Substitutions in a minibinder directed at a creatinase N-terminal domain-containing protein

The starting design was a helical minibinder of 64 residues, set against the creatinase N-terminal domain-containing protein of a Clostridiales bacterium. All structures and binding outcomes described here were predicted in silico, and none was measured.

Target sequence: MKTSLGKLLEQIENNDLDINAALVTKPENVAHYSGYNGGNAILFIHSLVRYIIILDESSGLTQGEVQCKHFKVIRLNGSEVIDFLTRLFKKLGVHHIWFEEEQLENYDIIENMFKNVHFIPDNGIISKIPSTLSWTVK

Starting binder sequence: MSYFDLSPEEKRQALEEMAADDLEPIFILLFFPEAAKGLSPEQKREIINAAYQRYRKRKAEAAQ

This is the structural model for those sequences.
């Protein structure tokens, strides 16, 4: 698979750190992997399932209906996102998940929010994977 | 007593005991950067501590 998403999935599937998912939070990275620019969204990326999770209470009513080709779309309030991620991590056996390195100053809080899940700094990999279309005119 | 006055073990225990509704403002702050845009470090600390104080109040009420 030659898309940016396909390249990220290869990294998730082929690492020595037992990392099997990524959580994408920066808006520019959300847009890069999903095409979504409507704000207040995060991506959960796993080999079996991919979600774009939109924070419902802040998305605004004037946003057009968005479909993301490779992501299931779900709209949740903030406490529902916590519950949803908790169940998803357990169901999929996620114990090591990449998160964007820029969140390191809050690591102690993040590490304690989800039982039995370790948030691993991505060392910039989420931001560095280029689009396959970066050199072609569209 | 502020969340930030807690020992590391007290912080860990508090975060483990907080329900999703207690954690929500902290989670939004950390995982949705657009919600945190323009907040000072002090404002972020206030949001975290306010969530902790609401948890303390709920916990105290449940102990009645």

The binder's second helix supplied much of the interface. Its F27 lay against target V81, I82, L85, M113 and F114, its F31 against target L23, I110 and F119, and its L30 against target N106 and I109. Earlier in that helix, D21 hydrogen-bonded to target S79, and E24 to the backbone of target G78, close to the like-charged target E57. In the following loop, F32, P33 and E34 covered the target's T25, P27, G39 to I42, and L55. From the first helix, R12 and L15 reached target N112. Each step below was made on the best design so far, called the current lead, and compared with it.

Step 1. Should E16->L be made in the first helix, recognition of the target was predicted to deteriorate. The glutamate had only grazed target N112, and the leucine found no stable partner. Binder R12 and L15 also lost their hold on that target helix, although binder F4 gained contacts with target N40 and L55. A hydrophobic side chain probably had little to offer at this polar margin.

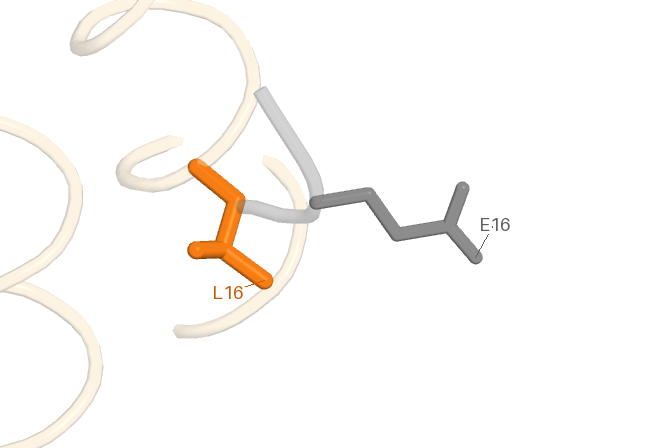
E16->L, with the old binder laid onto the new pose and the old side chain in gray and the new in orange; target residues, blue in these close-ups, are too distant to be drawn here. Here and below, any dashes link polar atoms that lie close in one sampled model; only those that persist from model to model count as bonds in the text.

Step 2. F32->L, in the loop after the second helix, was best regarded as neutral for predicted binding. The phenylalanine had touched target N40, A41, I42 and L55, and the leucine kept all but A41. A smaller hydrophobic side chain apparently covered this patch adequately. The starting design remained the current lead.

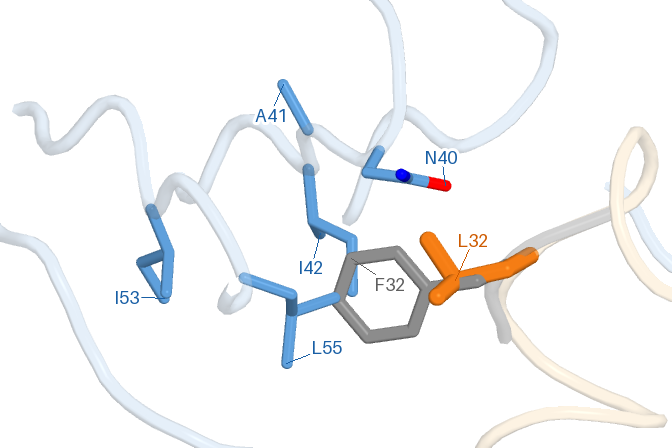
F32->L beside target N40, A41, I42, I53 and L55.

Step 3. After Y3->E near the N-terminus and L15->Y in the first helix, modelled binding was reduced. The pose shifted. Position 15 gave up target I109 and N112 for a faint contact with target S79, while position 3 moved from the fringe of target I109 to that of target K91. Binder R12 and A20 also lost their partners. The tyrosine may have fitted poorly in the leucine's place, but the two substitutions could not be separated.

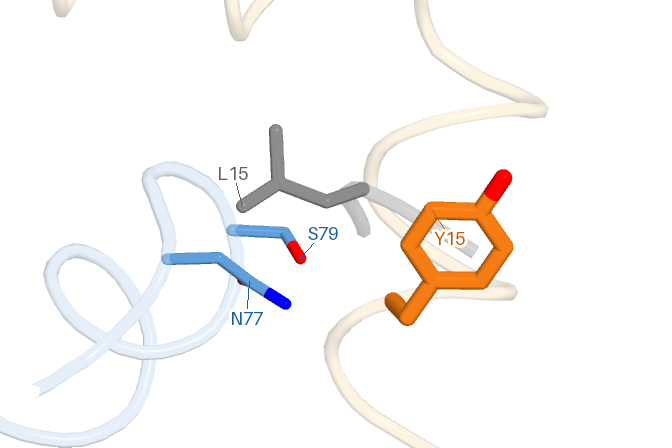
L15->Y with target N77 and S79, the old binder laid onto the new pose.

Step 4. The pairing of F27->Y in the second helix with E34->D in the loop was expected to come out behind the current lead. Of the five target residues around F27, the tyrosine retained only I82 and M113. The aspartate preserved the glutamate's contacts, including its hydrogen bond to the backbone of target N40. A hydroxyl is costly to bury among nonpolar side chains, which made position 27 the likelier cause, although neither change was tried alone.

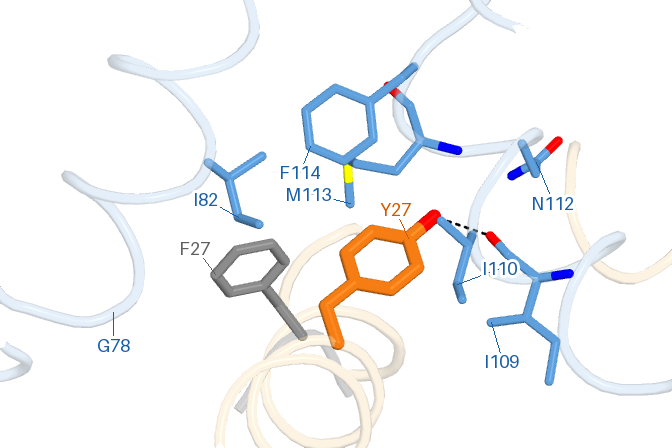
F27->Y among target residues including I82, I109, I110, M113 and F114.

Step 5. Engineered into the current lead, L15->W loosened predicted binding. The tryptophan kept the leucine's contacts with target I109 and N112 and added M113, but binder R12 left target N112 and binder A20 left target S79 and I82. The same losses had accompanied tyrosine at this position, suggesting that a bulky ring here unsettled the neighbouring parts of the interface.

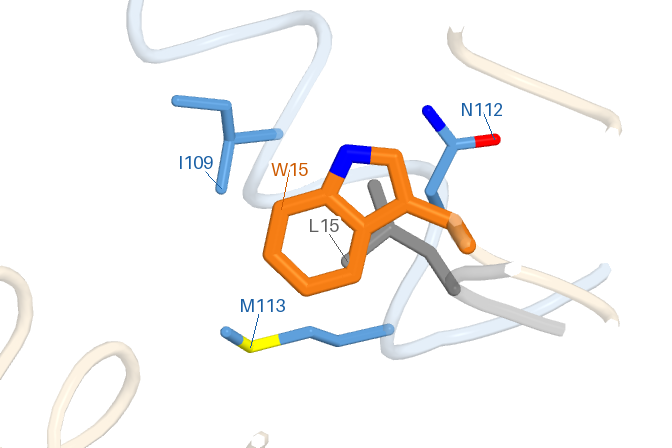
L15->W beside target I109, N112 and M113.

Step 6. The computed effect of the loop substitution P33->L on binding was strongly negative. The proline had rested on target T25, whereas the leucine variant could not be placed on the target with confidence. No new contacts could therefore be interpreted. Proline restricts the backbone, and it may have held the loop in a shape that presented binder F32 and E34 to the target.

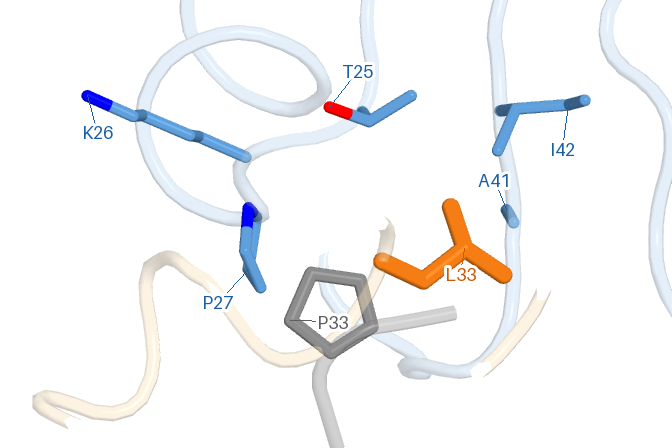
P33->L with target T25, K26, P27, A41 and I42.

Step 7. With E16->Q in the first helix and D21->S in the second, recognition of the target was predicted to improve greatly. The glutamine brushed target N112 much as the glutamate had, and the serine exchanged the aspartate's hydrogen bond to target S79 for a marginal contact. Binder F31 gained target F99. These modest changes did not explain so large a gain. Removing two negative charges may have helped near a target surface bearing acidic residues such as E57 and E111, but neither substitution could be credited alone. Both were carried forward in the new current lead.

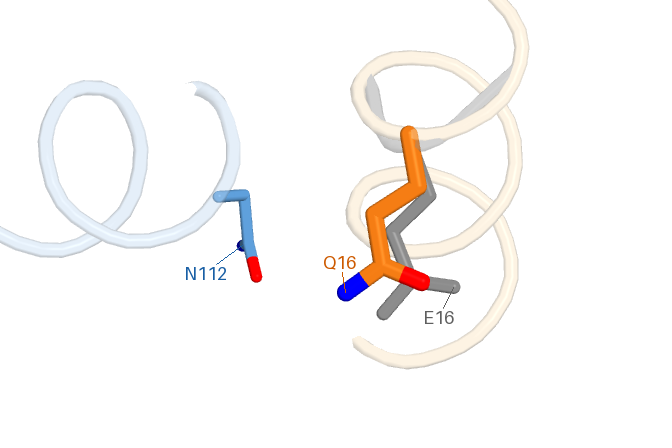
E16->Q next to target N112.

Step 8. Y3->F near the N-terminus and I26->Y in the second helix amounted to a severe downgrade in modelled binding. Position 3 lost its slight contact with target I109. Position 26 left target M113, instead meeting target I109 and hydrogen-bonding to target N106. Meanwhile, binder F27 lost target V81, L85 and F114. The larger residue at 26 may have dislodged its neighbour, a cost that a new hydrogen bond would not readily repay, though a part for Y3->F was not excluded.

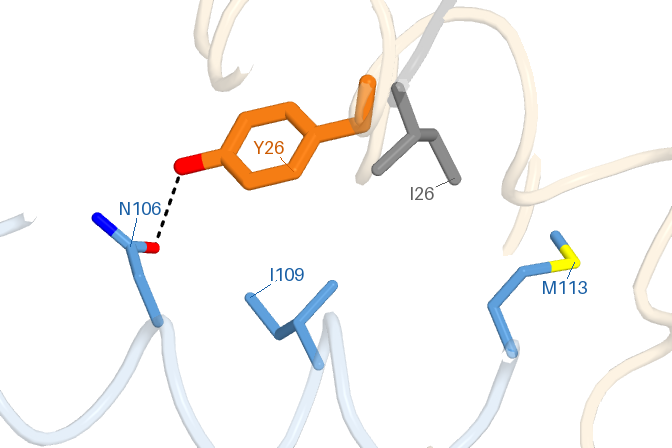
I26->Y with target N106, I109 and M113.

Step 9. Following P33->V, predicted binding was sharply reduced. As with leucine, the proline's contact with target T25 gave way to a complex with no reliable pose. Valine is close to proline in size, so the two results together pointed to backbone geometry, more than side-chain bulk, as the property that mattered.

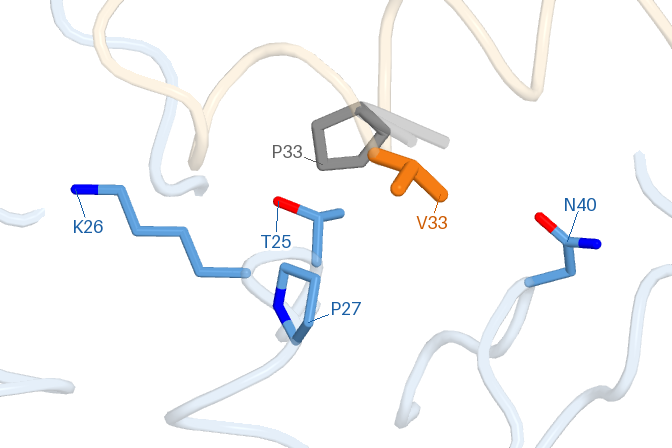
P33->V with target T25, K26, P27 and N40.

Step 10. A design carrying E24->D in the second helix and E34->R in the loop was expected to fall far behind the current lead. The glutamate at 24 had hydrogen-bonded to the backbone of target G78 and S79, whereas the shorter aspartate merely touched S79. The arginine stayed against target P27 and G39, but its hydrogen bond went to the backbone of target N37 instead of N40. A new salt bridge between binder R45 and target E105 did not compensate. Either altered polar anchor could have been responsible.

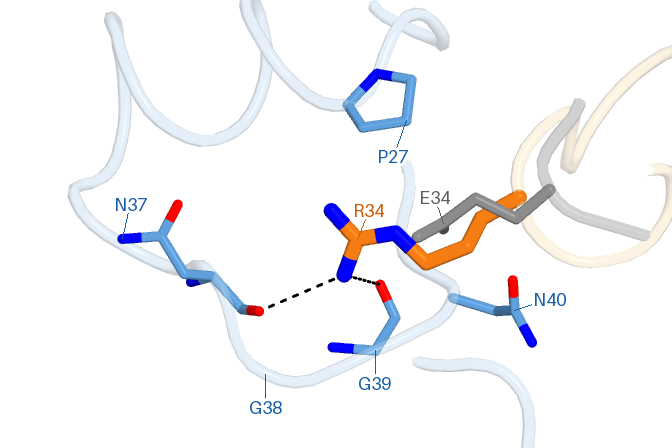
E34->R with target P27, N37, G38, G39 and N40.

Step 11. Introducing E24->D together with I48->W, in the third helix, greatly weakened computed binding. Previously E24 had bonded to the target backbone and I48 had just reached target I109, but the variant gave no trustworthy pose. Both designs containing D24 had thus fared badly, consistent with a need for glutamate's reach, although the bulky tryptophan might also have disturbed the binder.

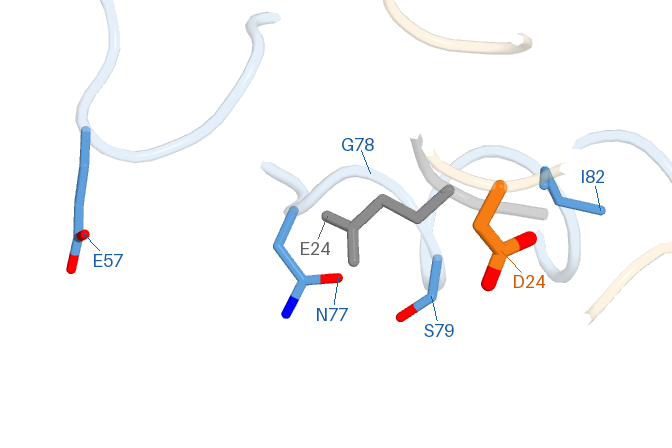
E24->D with target E57, N77, G78, S79 and I82.

Step 12. The joint effect of E24->R and I26->V, both in the second helix, was predicted to be strongly negative. The arginine replaced the like-charge approach to target E57 with a salt bridge and hydrogen-bonded to target S79, but it lost the glutamate's bond to the backbone of target G78. The valine, like the isoleucine, touched target M113. A carboxylate can accept hydrogen bonds from backbone amides at the start of a helix, as arginine cannot, and this may have mattered more than charge pairing. The smaller valine could also have contributed.

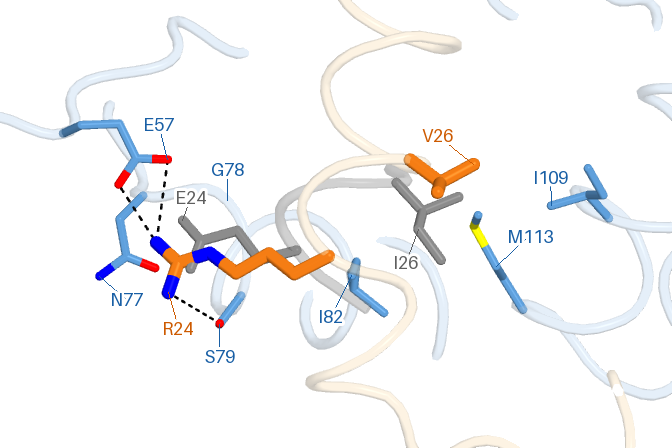
E24->R and I26->V with target residues including E57, G78, S79 and M113.

Step 13. Were F32->Q made, recognition of the target was expected to deteriorate markedly. The glutamine kept only target L55, losing N40, A41 and I42, while binder F27 and F31 lost target L85 and L23, respectively. Since leucine had been tolerated in step 2, the position seemed to require hydrophobic character but not an aromatic ring.

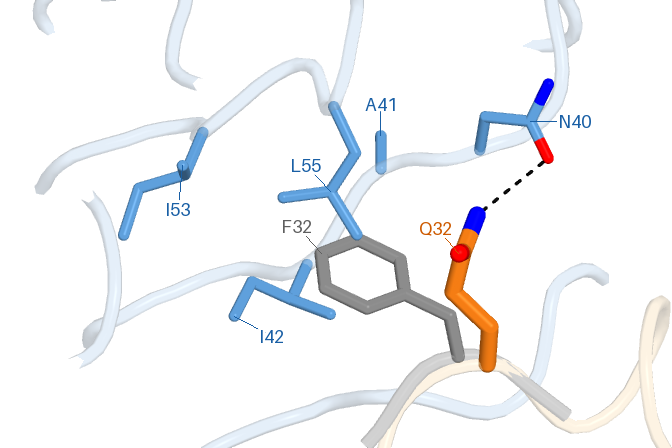
F32->Q beside target N40, A41, I42, I53 and L55.

Step 14. L30->F, in the second helix, counted as an upgrade to predicted binding. The phenylalanine met the same target residues as the leucine, N106, I109 and I110, and its broader face probably covered them more fully. Elsewhere, binder Q16 formed hydrogen bonds to the backbone of target N112 and F114, and binder Y3 settled against target I109. This design became the current lead.

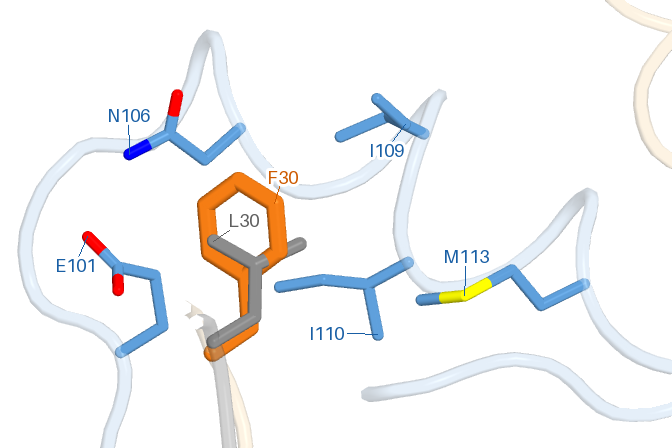
L30->F with target E101, N106, I109, I110 and M113.

Step 15. With S21->T and F30->L, both in the second helix, modelled binding declined. Threonine was as marginal to target S79 as serine had been. Leucine retained the partners of position 30, but the Q16 hydrogen bonds and the Y3 contact disappeared. This mirrored step 14, so the reversion was a sufficient explanation, and any effect of the threonine remained unresolved.

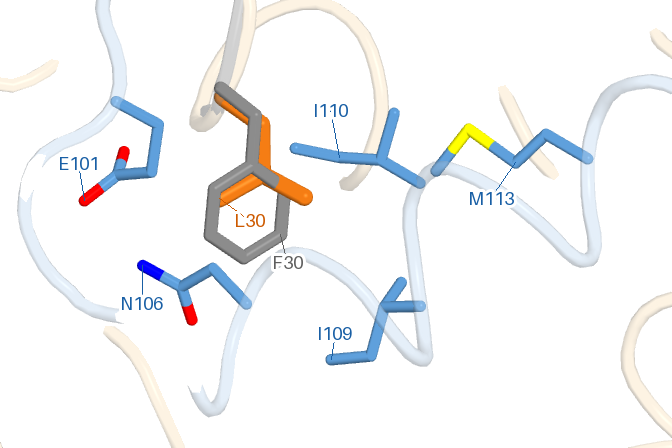
F30->L with target E101, N106, I109, I110 and M113.

Step 16. The loop substitution A35->F was expected to finish about level with the current lead. The alanine had scarcely reached target N40, whereas the phenylalanine lay against both N40 and L55. However, binder E34 lost its contact with target G39 and its hydrogen bond to the N40 backbone. Gain and loss may have cancelled, and the substitution was not retained.

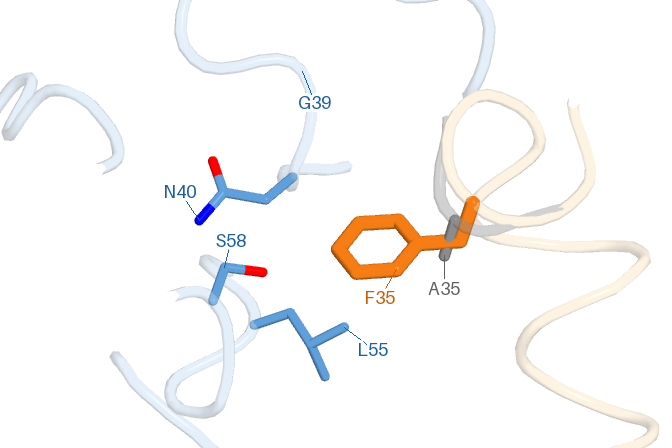
A35->F with target G39, N40, L55 and S58.

Step 17. Placed in the current lead, Q16->K weakened predicted binding. The glutamine's hydrogen bonds to the backbone of target N112 and F114 were replaced by a glancing contact with N112. An amide can both donate and accept hydrogen bonds, whereas lysine only donates, and its positive charge may have been unwelcome near target K115. With step 1, this suggested that the position suited a neutral polar side chain.

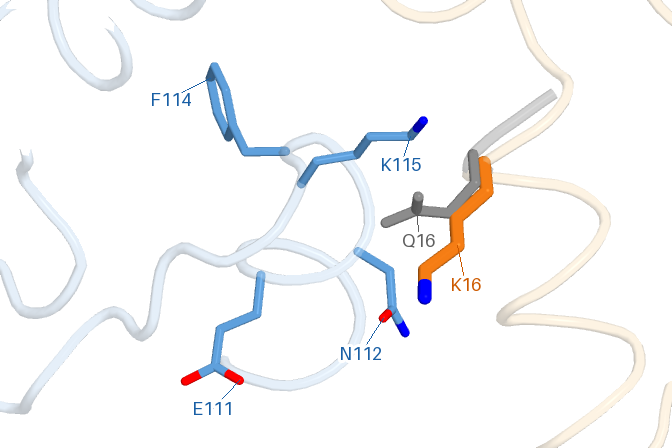
Q16->K with target E111, N112, F114 and K115.

Step 18. The combined effect of F30->Y and A35->E on computed binding was roughly neutral. The tyrosine kept target N106, I109 and I110, and the glutamate extended the alanine's slight contact into a hydrogen bond with target N40 and contact with target L55. Position 30 appeared to accommodate a hydroxyl, perhaps because it bordered polar residues, although opposing effects could not be ruled out. The current lead stood.

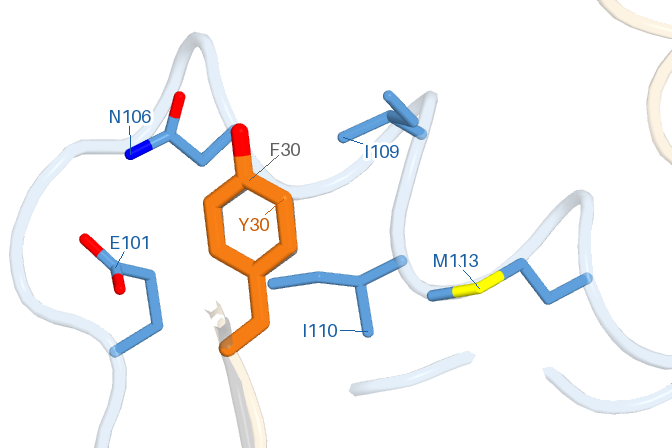
F30->Y with target E101, N106, I109, I110 and M113.

The best design overall was that of step 14, carrying E16->Q, D21->S and L30->F. Its interface was modelled with confidence, and it was predicted to bind far better than the starting design.

Final binder sequence: MSYFDLSPEEKRQALQEMAASDLEPIFILFFFPEAAKGLSPEQKREIINAAYQRYRKRKAEAAQ

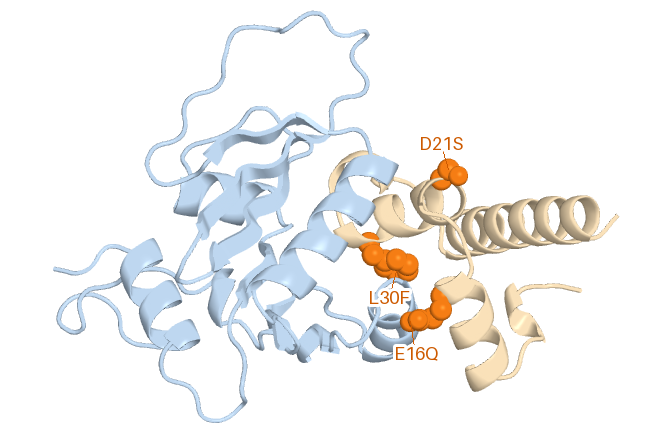
The final complex, with the target in pale blue, the binder in pale orange and the side chains that differ from the start as orange spheres.

Taken together, the predictions favored a hydrophobic centre held by well-placed polar contacts. Binder F27 and F31, the latter never varied, occupied the target's nonpolar surface around I82, L85, I110, M113 and F114. Position 30 did best with an aromatic ring against target N106, I109 and I110, position 32 needed phenylalanine or leucine over target I42 and L55, and position 33 needed proline. At the margins, the predictions favored glutamine at 16 for the backbone of target N112 and F114, introduced together with serine at 21. They also supported keeping E24 by target G78 and E34 by target N40, although these were only changed alongside other residues. They disfavored bulky rings at 15, leucine or lysine at 16, glutamine at 32 and, less certainly, tyrosine at 26 or 27. Added contacts, even salt bridges, brought no predicted gain when established ones were lost.